# Changing a Nanobody's Contacts with a MerR-Family Regulator

## The target and its site

The target is a bacterial transcriptional regulator of the MerR family, whose members bind DNA through a helix-turn-helix domain. The sequence used here may be only one domain of the protein.

Target sequence: MDIKAQKEWLRIGQVARRLDISVETIRMYERAGLFIPQRLENGQRVYDEEDVHWLSCIRKLINEQGLNIEGVRRLLSLLPCWELKPCSSESMQSCPAYTGTYKKPCWMMKDELAIECQQADCRTCAVYRSAARCDNLKVLLFRHIAAGSSKA

The binder is a nanobody, a single antibody domain that reaches its target mainly through three loops, CDR1 to CDR3.

Starting nanobody sequence: QVQLQESGGGLVQAGDSLRLSCAASGRTVPFATMGWFRQAPGKEREFVAASGKKTYYADSVKGRFTISRNNAKNTVYLQMNSLKPEDTAVYYCVADDDPDVGPTYYEDEVLYWGQGTQVTVSS

Residues are numbered sequentially along each chain, not by an antibody scheme. Structures and binding effects alike are computed here; none has been measured in an experiment.

The site combines target helices (Ile12, Gly13, Gln14, Arg17, Val23, Glu24, Arg27, Arg31), strands (Arg39, Gly43, Gln44, Arg45) and loops (Arg11, Asn42). Its six arginines make it strongly positive. In the starting model the nanobody meets it through CDR3, which is rich in acidic residues. Each variant below is compared with the parent, the best design so far.

## Aspartate 98 to asparagine, with aspartate 108 to asparagine

Both mutations fall in CDR3. In the parent, binder Asp98 forms salt bridges with target Arg39 and Arg45 and also lies against Arg45. Binder Asp108 pairs with target Arg11 and rests on Gly13.

The double variant is a poorer predicted binder, so the parent stays unchanged. The model gives no reliable placement for either asparagine. Asparagine is close to aspartate in size but neutral, so lost charge pairing with the arginines is a likely reason, though the two mutations cannot be separated.

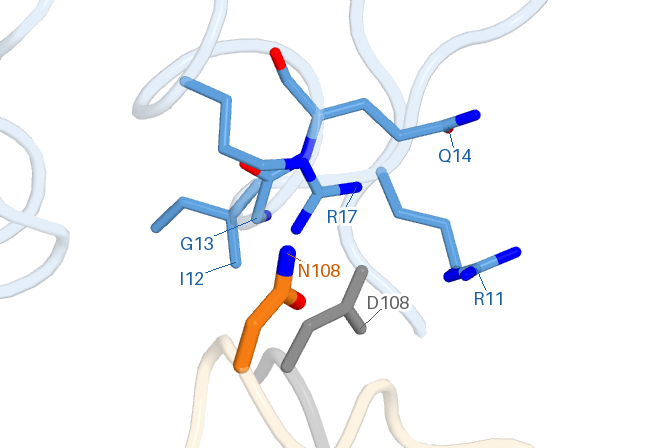
Aspartate 108 to asparagine, laid onto the earlier design's pose, with the old side chain gray, the new one orange and target residues Arg11, Ile12, Gly13, Gln14 and Arg17 blue. These views use one predicted model apiece and draw its polar contacts as dashes; the description keeps to bonds found in a majority of the models.

## Alanine 32 to glycine, with threonine 104 to isoleucine

Ala32 sits in CDR1 and has no steady contact with the target. Thr104, in CDR3, only grazes target Asn42 and Gln44.

Together these mutations are predicted to stabilize the complex by a large margin, and the variant becomes the new parent, carrying Gly32 and Ile104. Neither new residue holds a steady target contact. Elsewhere, the backbone of binder Asp100 gains a hydrogen bond to target Arg39, while Asp98 no longer lies against Arg45. These modest shifts do not fully explain the gain, and neither mutation can be credited alone.

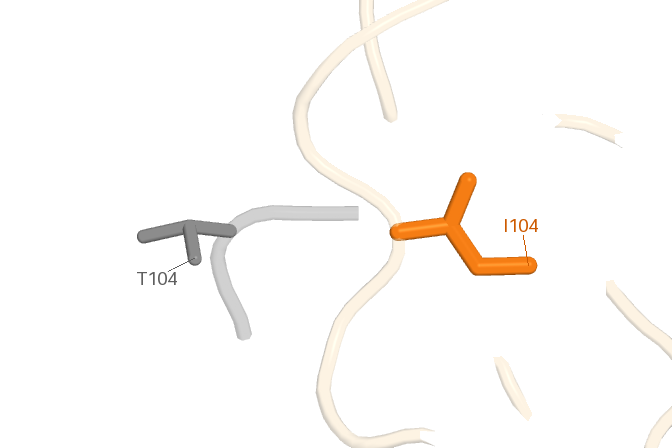
Threonine 104 to isoleucine, with the old binder laid onto the new pose and no target residue close enough to be drawn.

## Valine 101 to glutamate

Val101 is in the middle of CDR3, where it makes only marginal contact with target Asn42 and Gln44.

The glutamate variant is a far poorer predicted binder, and the parent is kept. Glu101 itself finds no steady partner. Around it, binder Asp96 gains a salt bridge with target Arg45, Asp100 gains one with Arg39, and Asp97 comes to rest on Arg31. In exchange, the Asp100 backbone hydrogen bond to Arg39 disappears, as does the packing of Pro103 on Asn42 and of Glu109 on Arg11. The contacts alone do not settle why the balance is so unfavorable.

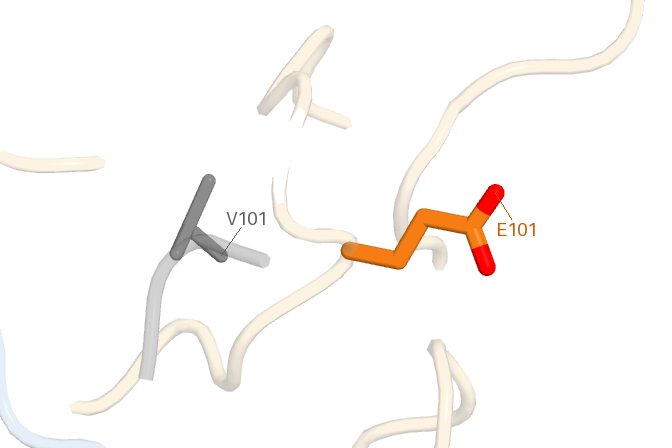
Valine 101 to glutamate, with the old binder laid onto the new pose and no target residue close enough to be drawn.

## Valine 101 to leucine, with leucine 111 to tyrosine

Val101 again has only its slight contact with target Asn42 and Gln44. Leu111, near the end of CDR3, packs against target Val23, Glu24 and Arg27.

This pair is predicted to destabilize the complex severely, and the parent remains in place. Neither new side chain is placed dependably. Tyrosine is bulkier than leucine and carries a polar hydroxyl, which may suit the Val23 region less well, but the leucine at 101 could share the blame.

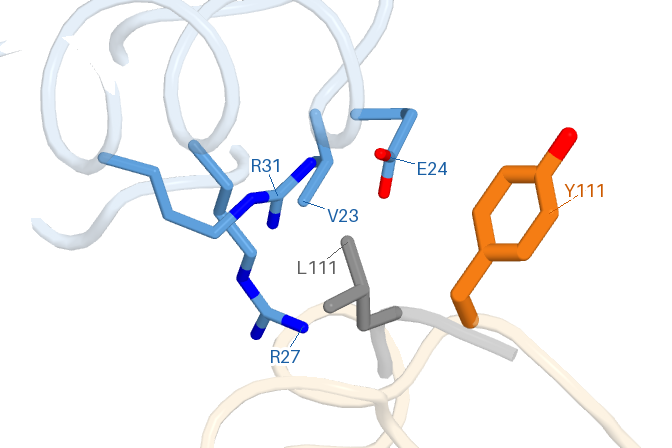
Leucine 111 to tyrosine, with target residues Val23, Glu24, Arg27 and Arg31.

## Glutamate 109 to tyrosine

In the parent, CDR3 residue Glu109 lies against target Arg11 and Ile12 and forms a salt bridge with Arg11.

With tyrosine here, the variant is a much poorer predicted binder and is not carried forward. The model does not settle on a trustworthy position for Tyr109. Tyrosine is neutral, so it cannot replace the salt bridge to Arg11, which probably contributes to the loss.

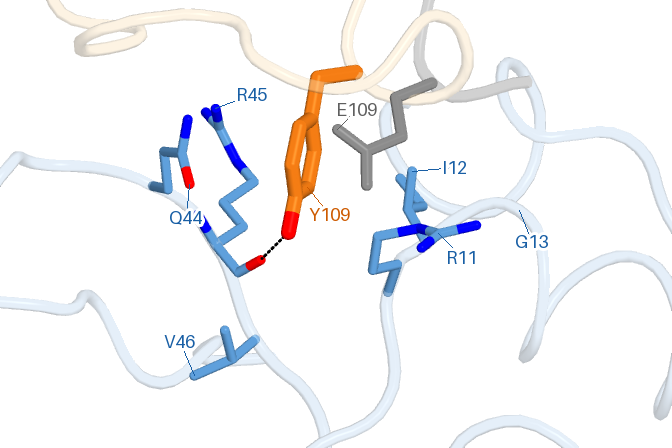
Glutamate 109 to tyrosine, with target residues Arg11, Ile12, Gly13, Gln44, Arg45 and Val46.

## Glycine 102 to serine, with tyrosine 112 to proline

Gly102 brushes target Asn42, Gly43 and Gln44 from the middle of CDR3. Tyr112, at the loop's far end, just reaches target Glu24.

A large predicted loss of binding follows, and the parent stands. Both replacements are left without a confident placement. Serine adds a side chain where glycine has none, and proline removes an aromatic ring; either change might be harmful, and this variant cannot say which matters more.

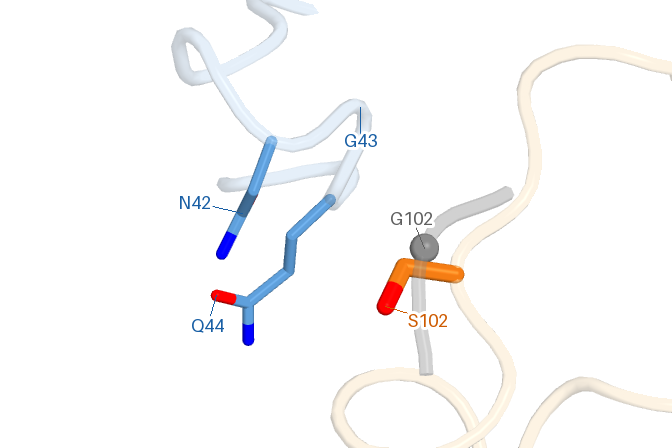
Glycine 102 to serine, with target residues Asn42, Gly43 and Gln44.

## Aspartate 96 to glutamate, with glycine 102 to leucine

Asp96, at the start of CDR3, forms a salt bridge with target Arg27. Gly102 keeps its light contact with Asn42, Gly43 and Gln44.

The double variant is predicted to destabilize the complex greatly, leaving the parent as it was. Neither Glu96 nor Leu102 is positioned with confidence. Glutamate preserves the negative charge, so loss of charge cannot be the explanation; the bulk that leucine adds at a glycine position is one plausible cause, and the longer acid at 96 is another.

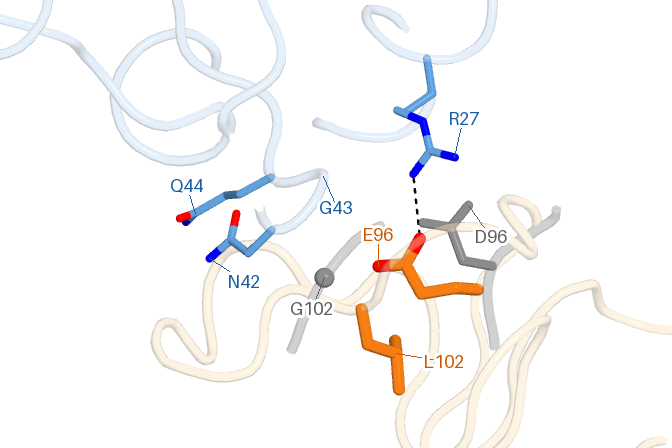
Glycine 102 to leucine and aspartate 96 to glutamate, with target residues Arg27, Asn42, Gly43 and Gln44.

## Glutamate 109 to valine

Glu109 still packs on target Arg11 and Ile12 and holds its salt bridge with Arg11.

Valine makes this a far poorer predicted binder, and glutamate is retained in the parent. No dependable pose emerges for Val109. Valine is nonpolar and could in principle suit Ile12, but it offers no charge to Arg11, and that is the likelier source of the loss.

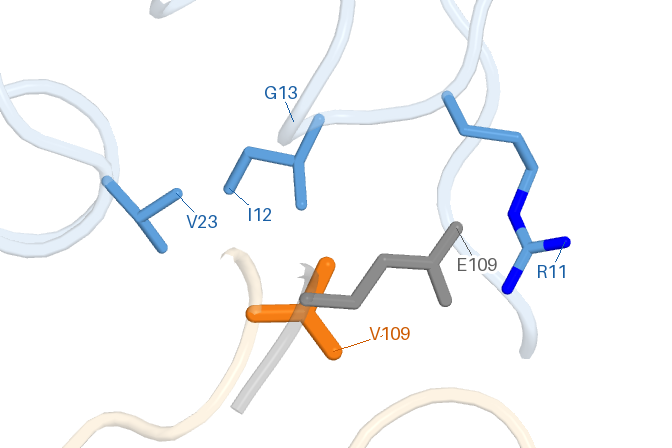
Glutamate 109 to valine, with target residues Arg11, Ile12, Gly13 and Val23.

## Glutamate 109 to aspartate

The same parent residue, Glu109, is replaced here by the shorter acid, with the same contacts to target Arg11 and Ile12 at stake.

This variant is a far better predicted binder and becomes the new parent, adding Asp109 to Gly32 and Ile104. Asp109 keeps both the packing and the salt bridge, and its side chain gains a hydrogen bond to the backbone of target Gly13. Binder Pro103 loses its packing on Asn42. The likely advantage is that aspartate retains the charge in a shorter side chain that also reaches this extra partner.

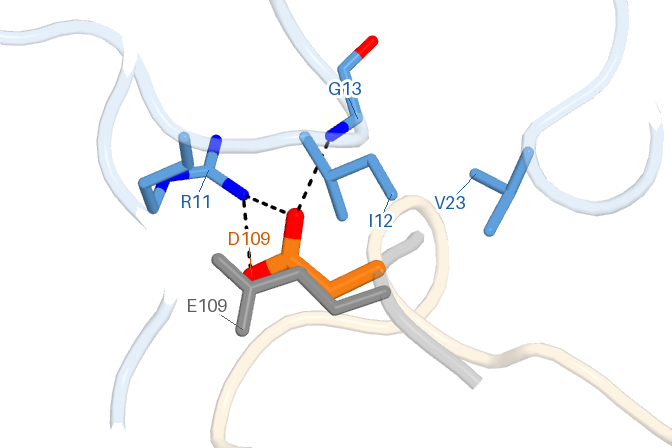
Glutamate 109 to aspartate, with target residues Arg11, Ile12, Gly13 and Val23.

## Aspartate 96 to methionine, with aspartate 108 to tyrosine

In the new parent, Asp96 pairs with target Arg27. Asp108 now forms salt bridges with both Arg11 and Arg17 and packs on Gly13.

The pair of mutations yields a much poorer predicted binder, and the parent is unchanged. The model cannot place either new side chain reliably. Both replacements are neutral, so the variant probably suffers from giving up negative charge opposite arginines, with the share of each position unknown.

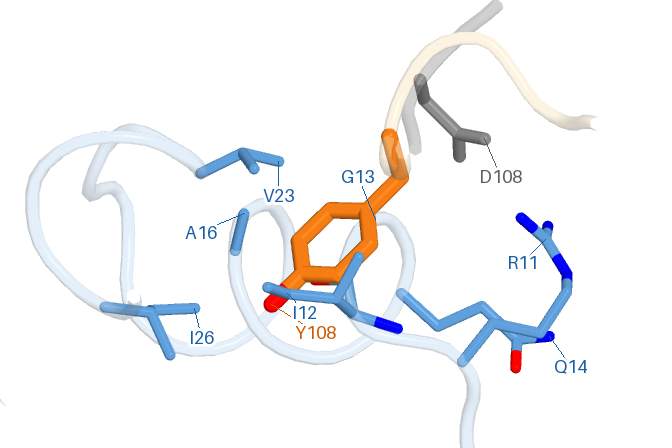
Aspartate 108 to tyrosine, laid onto the earlier design's pose, with target residues Arg11, Ile12, Gly13, Gln14, Ala16, Val23 and Ile26.

## Tyrosine 112 to asparagine

Tyr112, at the end of CDR3, has only a faint contact with target Glu24.

Even so, asparagine at this position is predicted to destabilize the complex strongly, and tyrosine stays. Asn112 has no confident placement. The mutation replaces a large aromatic ring with a small polar group, but so slight a parent contact does not explain the size of the effect.

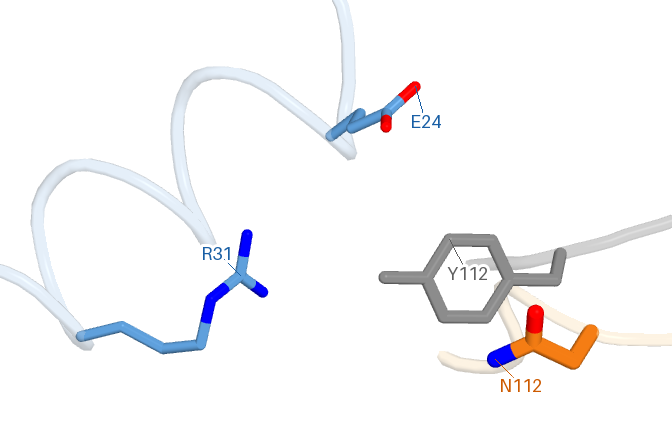
Tyrosine 112 to asparagine, with target residues Glu24 and Arg31.

## Aspartate 100 to threonine

Asp100 contributes through its backbone, which hydrogen-bonds to target Arg39.

The threonine variant is a far poorer predicted binder, so the parent keeps aspartate. Thr100 merely skims Arg39, Asn42 and Gly43, and the backbone hydrogen bond is gone. Threonine also lacks aspartate's negative charge, which may matter beside so many arginines even though the parent's side chain forms no listed salt bridge.

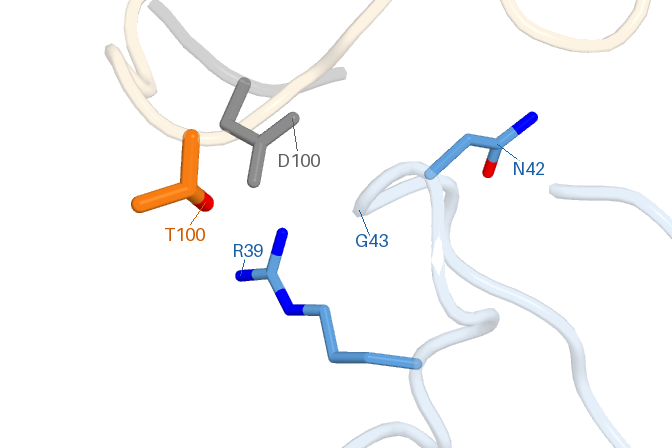
Aspartate 100 to threonine, with target residues Arg39, Asn42 and Gly43.

## Aspartate 96 to valine, with aspartate 108 to asparagine

Once more the parent contacts are Asp96 with target Arg27, and Asp108 with Arg11, Arg17 and Gly13.

Predicted binding falls sharply, and neither mutation is adopted. Val96 and Asn108 both lack a trustworthy pose. As two acids become neutral together, weakened pairing with the arginines is a reasonable inference, but not one that assigns the loss to either residue.

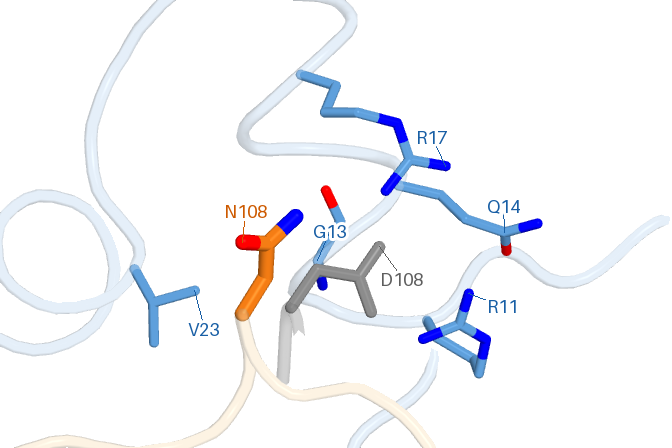
Aspartate 108 to asparagine, laid onto the earlier design's pose, with target residues Arg11, Gly13, Gln14, Arg17 and Val23.

## Aspartate 109 to leucine

Asp109 packs on target Arg11 and Ile12, forms a salt bridge with Arg11, and hydrogen-bonds to the Gly13 backbone.

Leucine turns the design into a far poorer predicted binder, and the parent retains Asp109. The new side chain is not confidently placed. Leucine can form neither the salt bridge nor the side-chain hydrogen bond, which likely outweighs any nonpolar contact it might offer Ile12.

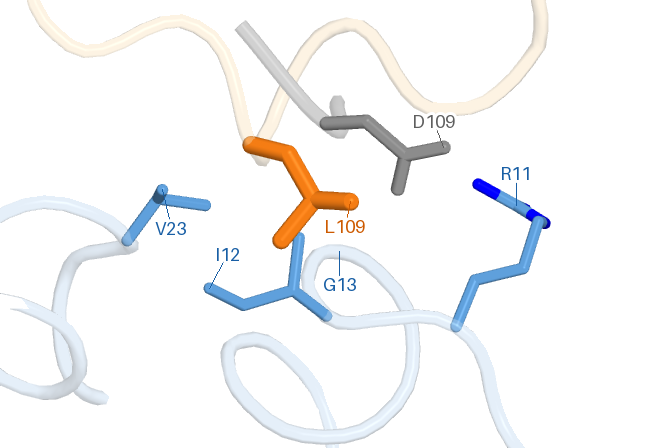
Aspartate 109 to leucine, laid onto the earlier design's pose, with target residues Arg11, Ile12, Gly13 and Val23.

## Leucine 111 to glutamate

Leu111 packs against target Val23, Glu24 and Arg27.

The glutamate variant is predicted to destabilize the complex by a wide margin; leucine remains. Yet Glu111 is not short of contacts: it packs on Glu24 and Arg27 and forms salt bridges with Arg27 and Arg31. Binder Asp98 also packs on Arg45, and Tyr112 on Glu24. What disappears is the contact with Val23. A charged side chain replacing a nonpolar one, close to the like-charged Glu24, may cost more than the new salt bridges return.

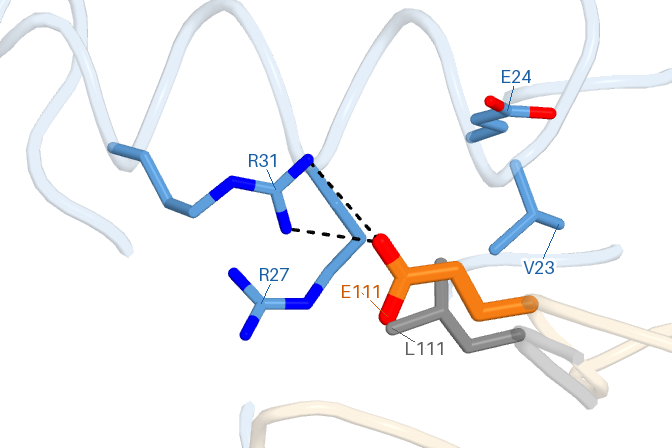
Leucine 111 to glutamate, with target residues Val23, Glu24, Arg27 and Arg31.

## Aspartate 100 to proline, with aspartate 108 to glutamate

Asp100 supplies the backbone hydrogen bond to target Arg39; Asp108 supplies salt bridges to Arg11 and Arg17 and packing on Gly13.

This combination is a much poorer predicted binder, and the parent is retained. Pro100 has no steady target contact. Glu108 keeps its salt bridge with Arg11 but loses Arg17 and Gly13, and the backbone hydrogen bond between binder Gly102 and target Asn42 also vanishes. These lost contacts fit the outcome, though they do not divide it between the longer acid and the proline.

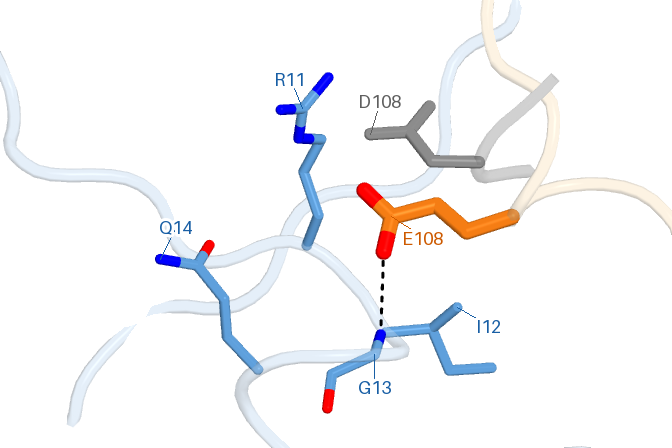
Aspartate 108 to glutamate, with the old binder laid onto the new pose and target residues Arg11, Ile12, Gly13 and Gln14.

## Leucine 111 to asparagine

The parent's Leu111 occupies its usual place against target Val23, Glu24 and Arg27.

Asparagine gives a far poorer predicted binder, and the mutation is discarded. The model finds no convincing position for Asn111. Asparagine is smaller and polar, so it probably serves poorly as a substitute for leucine's nonpolar packing.

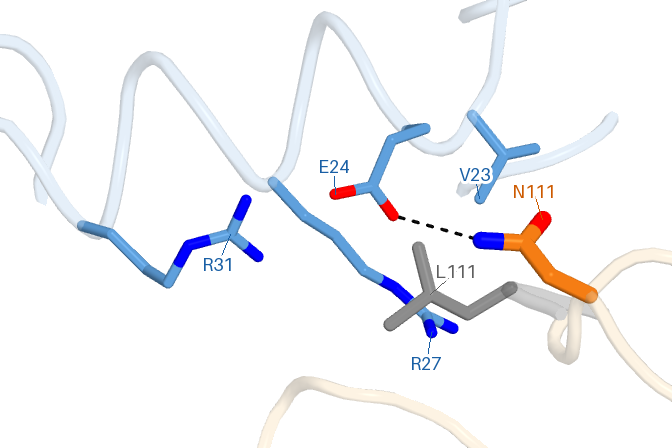
Leucine 111 to asparagine, with target residues Val23, Glu24, Arg27 and Arg31.

## Aspartate 108 to leucine

Asp108 bridges to target Arg11 and Arg17 and packs on Gly13.

Replacing it with leucine alone is predicted to destabilize the complex heavily, and the parent keeps its aspartate. Leu108 is not placed with confidence. With no charge to offer either arginine, leucine likely forfeits the main contribution of this position.

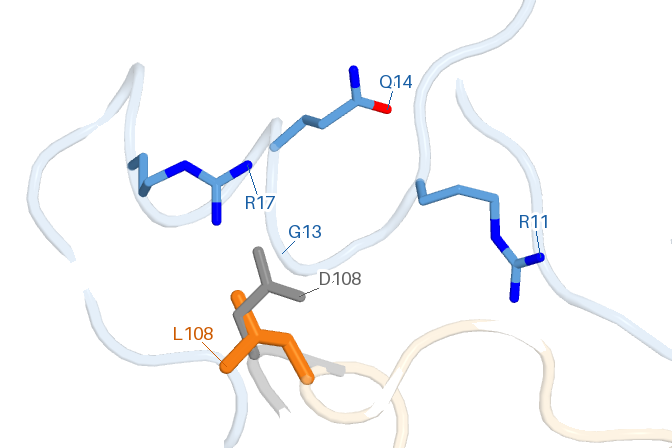
Aspartate 108 to leucine, with target residues Arg11, Gly13, Gln14 and Arg17.

## The final design

The best design carries three mutations relative to the start: alanine 32 to glycine, threonine 104 to isoleucine and glutamate 109 to aspartate. It is a far better predicted binder than the starting nanobody, and its interface is modelled with confidence.

Final nanobody sequence: QVQLQESGGGLVQAGDSLRLSCAASGRTVPFGTMGWFRQAPGKEREFVAASGKKTYYADSVKGRFTISRNNAKNTVYLQMNSLKPEDTAVYYCVADDDPDVGPIYYEDDVLYWGQGTQVTVSS

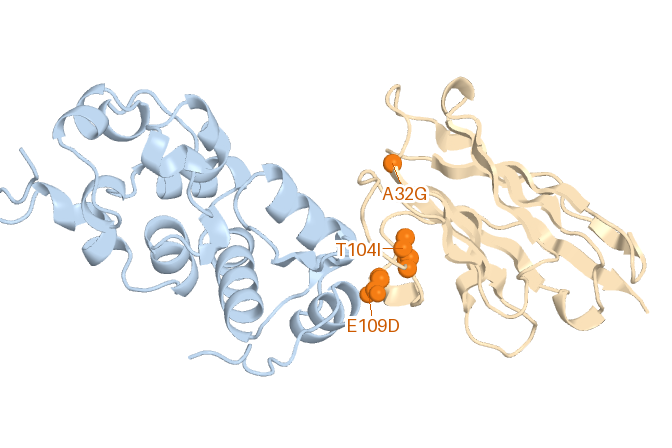
The whole final complex, with the target pale blue, the binder pale orange and the side chains that differ from the start shown as orange spheres.

## What this target wants from a binder

The predictions favor a CDR3 that sets acidic side chains against the target's arginines. Position 109 gives the clearest lesson: aspartate is preferred to glutamate, and tyrosine, valine and leucine all fare much worse. Negative charge is needed there, and the shorter acid is favored. At 108, aspartate is also favored. Leucine fails alone, while asparagine, tyrosine and glutamate fail only in company, so the cost of the longer acid is not isolated.

Asp96 and Asp98 pair with Arg27 and with Arg39 and Arg45, respectively. Keeping them is sensible, but their replacements were always combined with others. Asp97, which pairs with Arg31, and Tyr106, which packs on Arg11, were never varied.

Charge is not welcome everywhere. Position 111 favors nonpolar leucine against Val23, Glu24 and Arg27; glutamate and asparagine each fail alone there, even though glutamate gains salt bridges. Glutamate also fails at 101, where valine is preferred.

Some positions matter beyond their visible contacts. The predictions favor aspartate at 100, whose backbone meets Arg39, and tyrosine at 112, despite its faint touch on Glu24. Glycine at 102 is best kept, with the caution that serine and leucine there were tried only alongside other mutations. Gly32 and Ile104 are favored as a pair, for reasons the contacts leave open.

What the predictions advise against, then, is neutralizing the acids that face arginines, putting polar or charged groups in place of Leu111, and judging a mutation by its new salt bridges alone.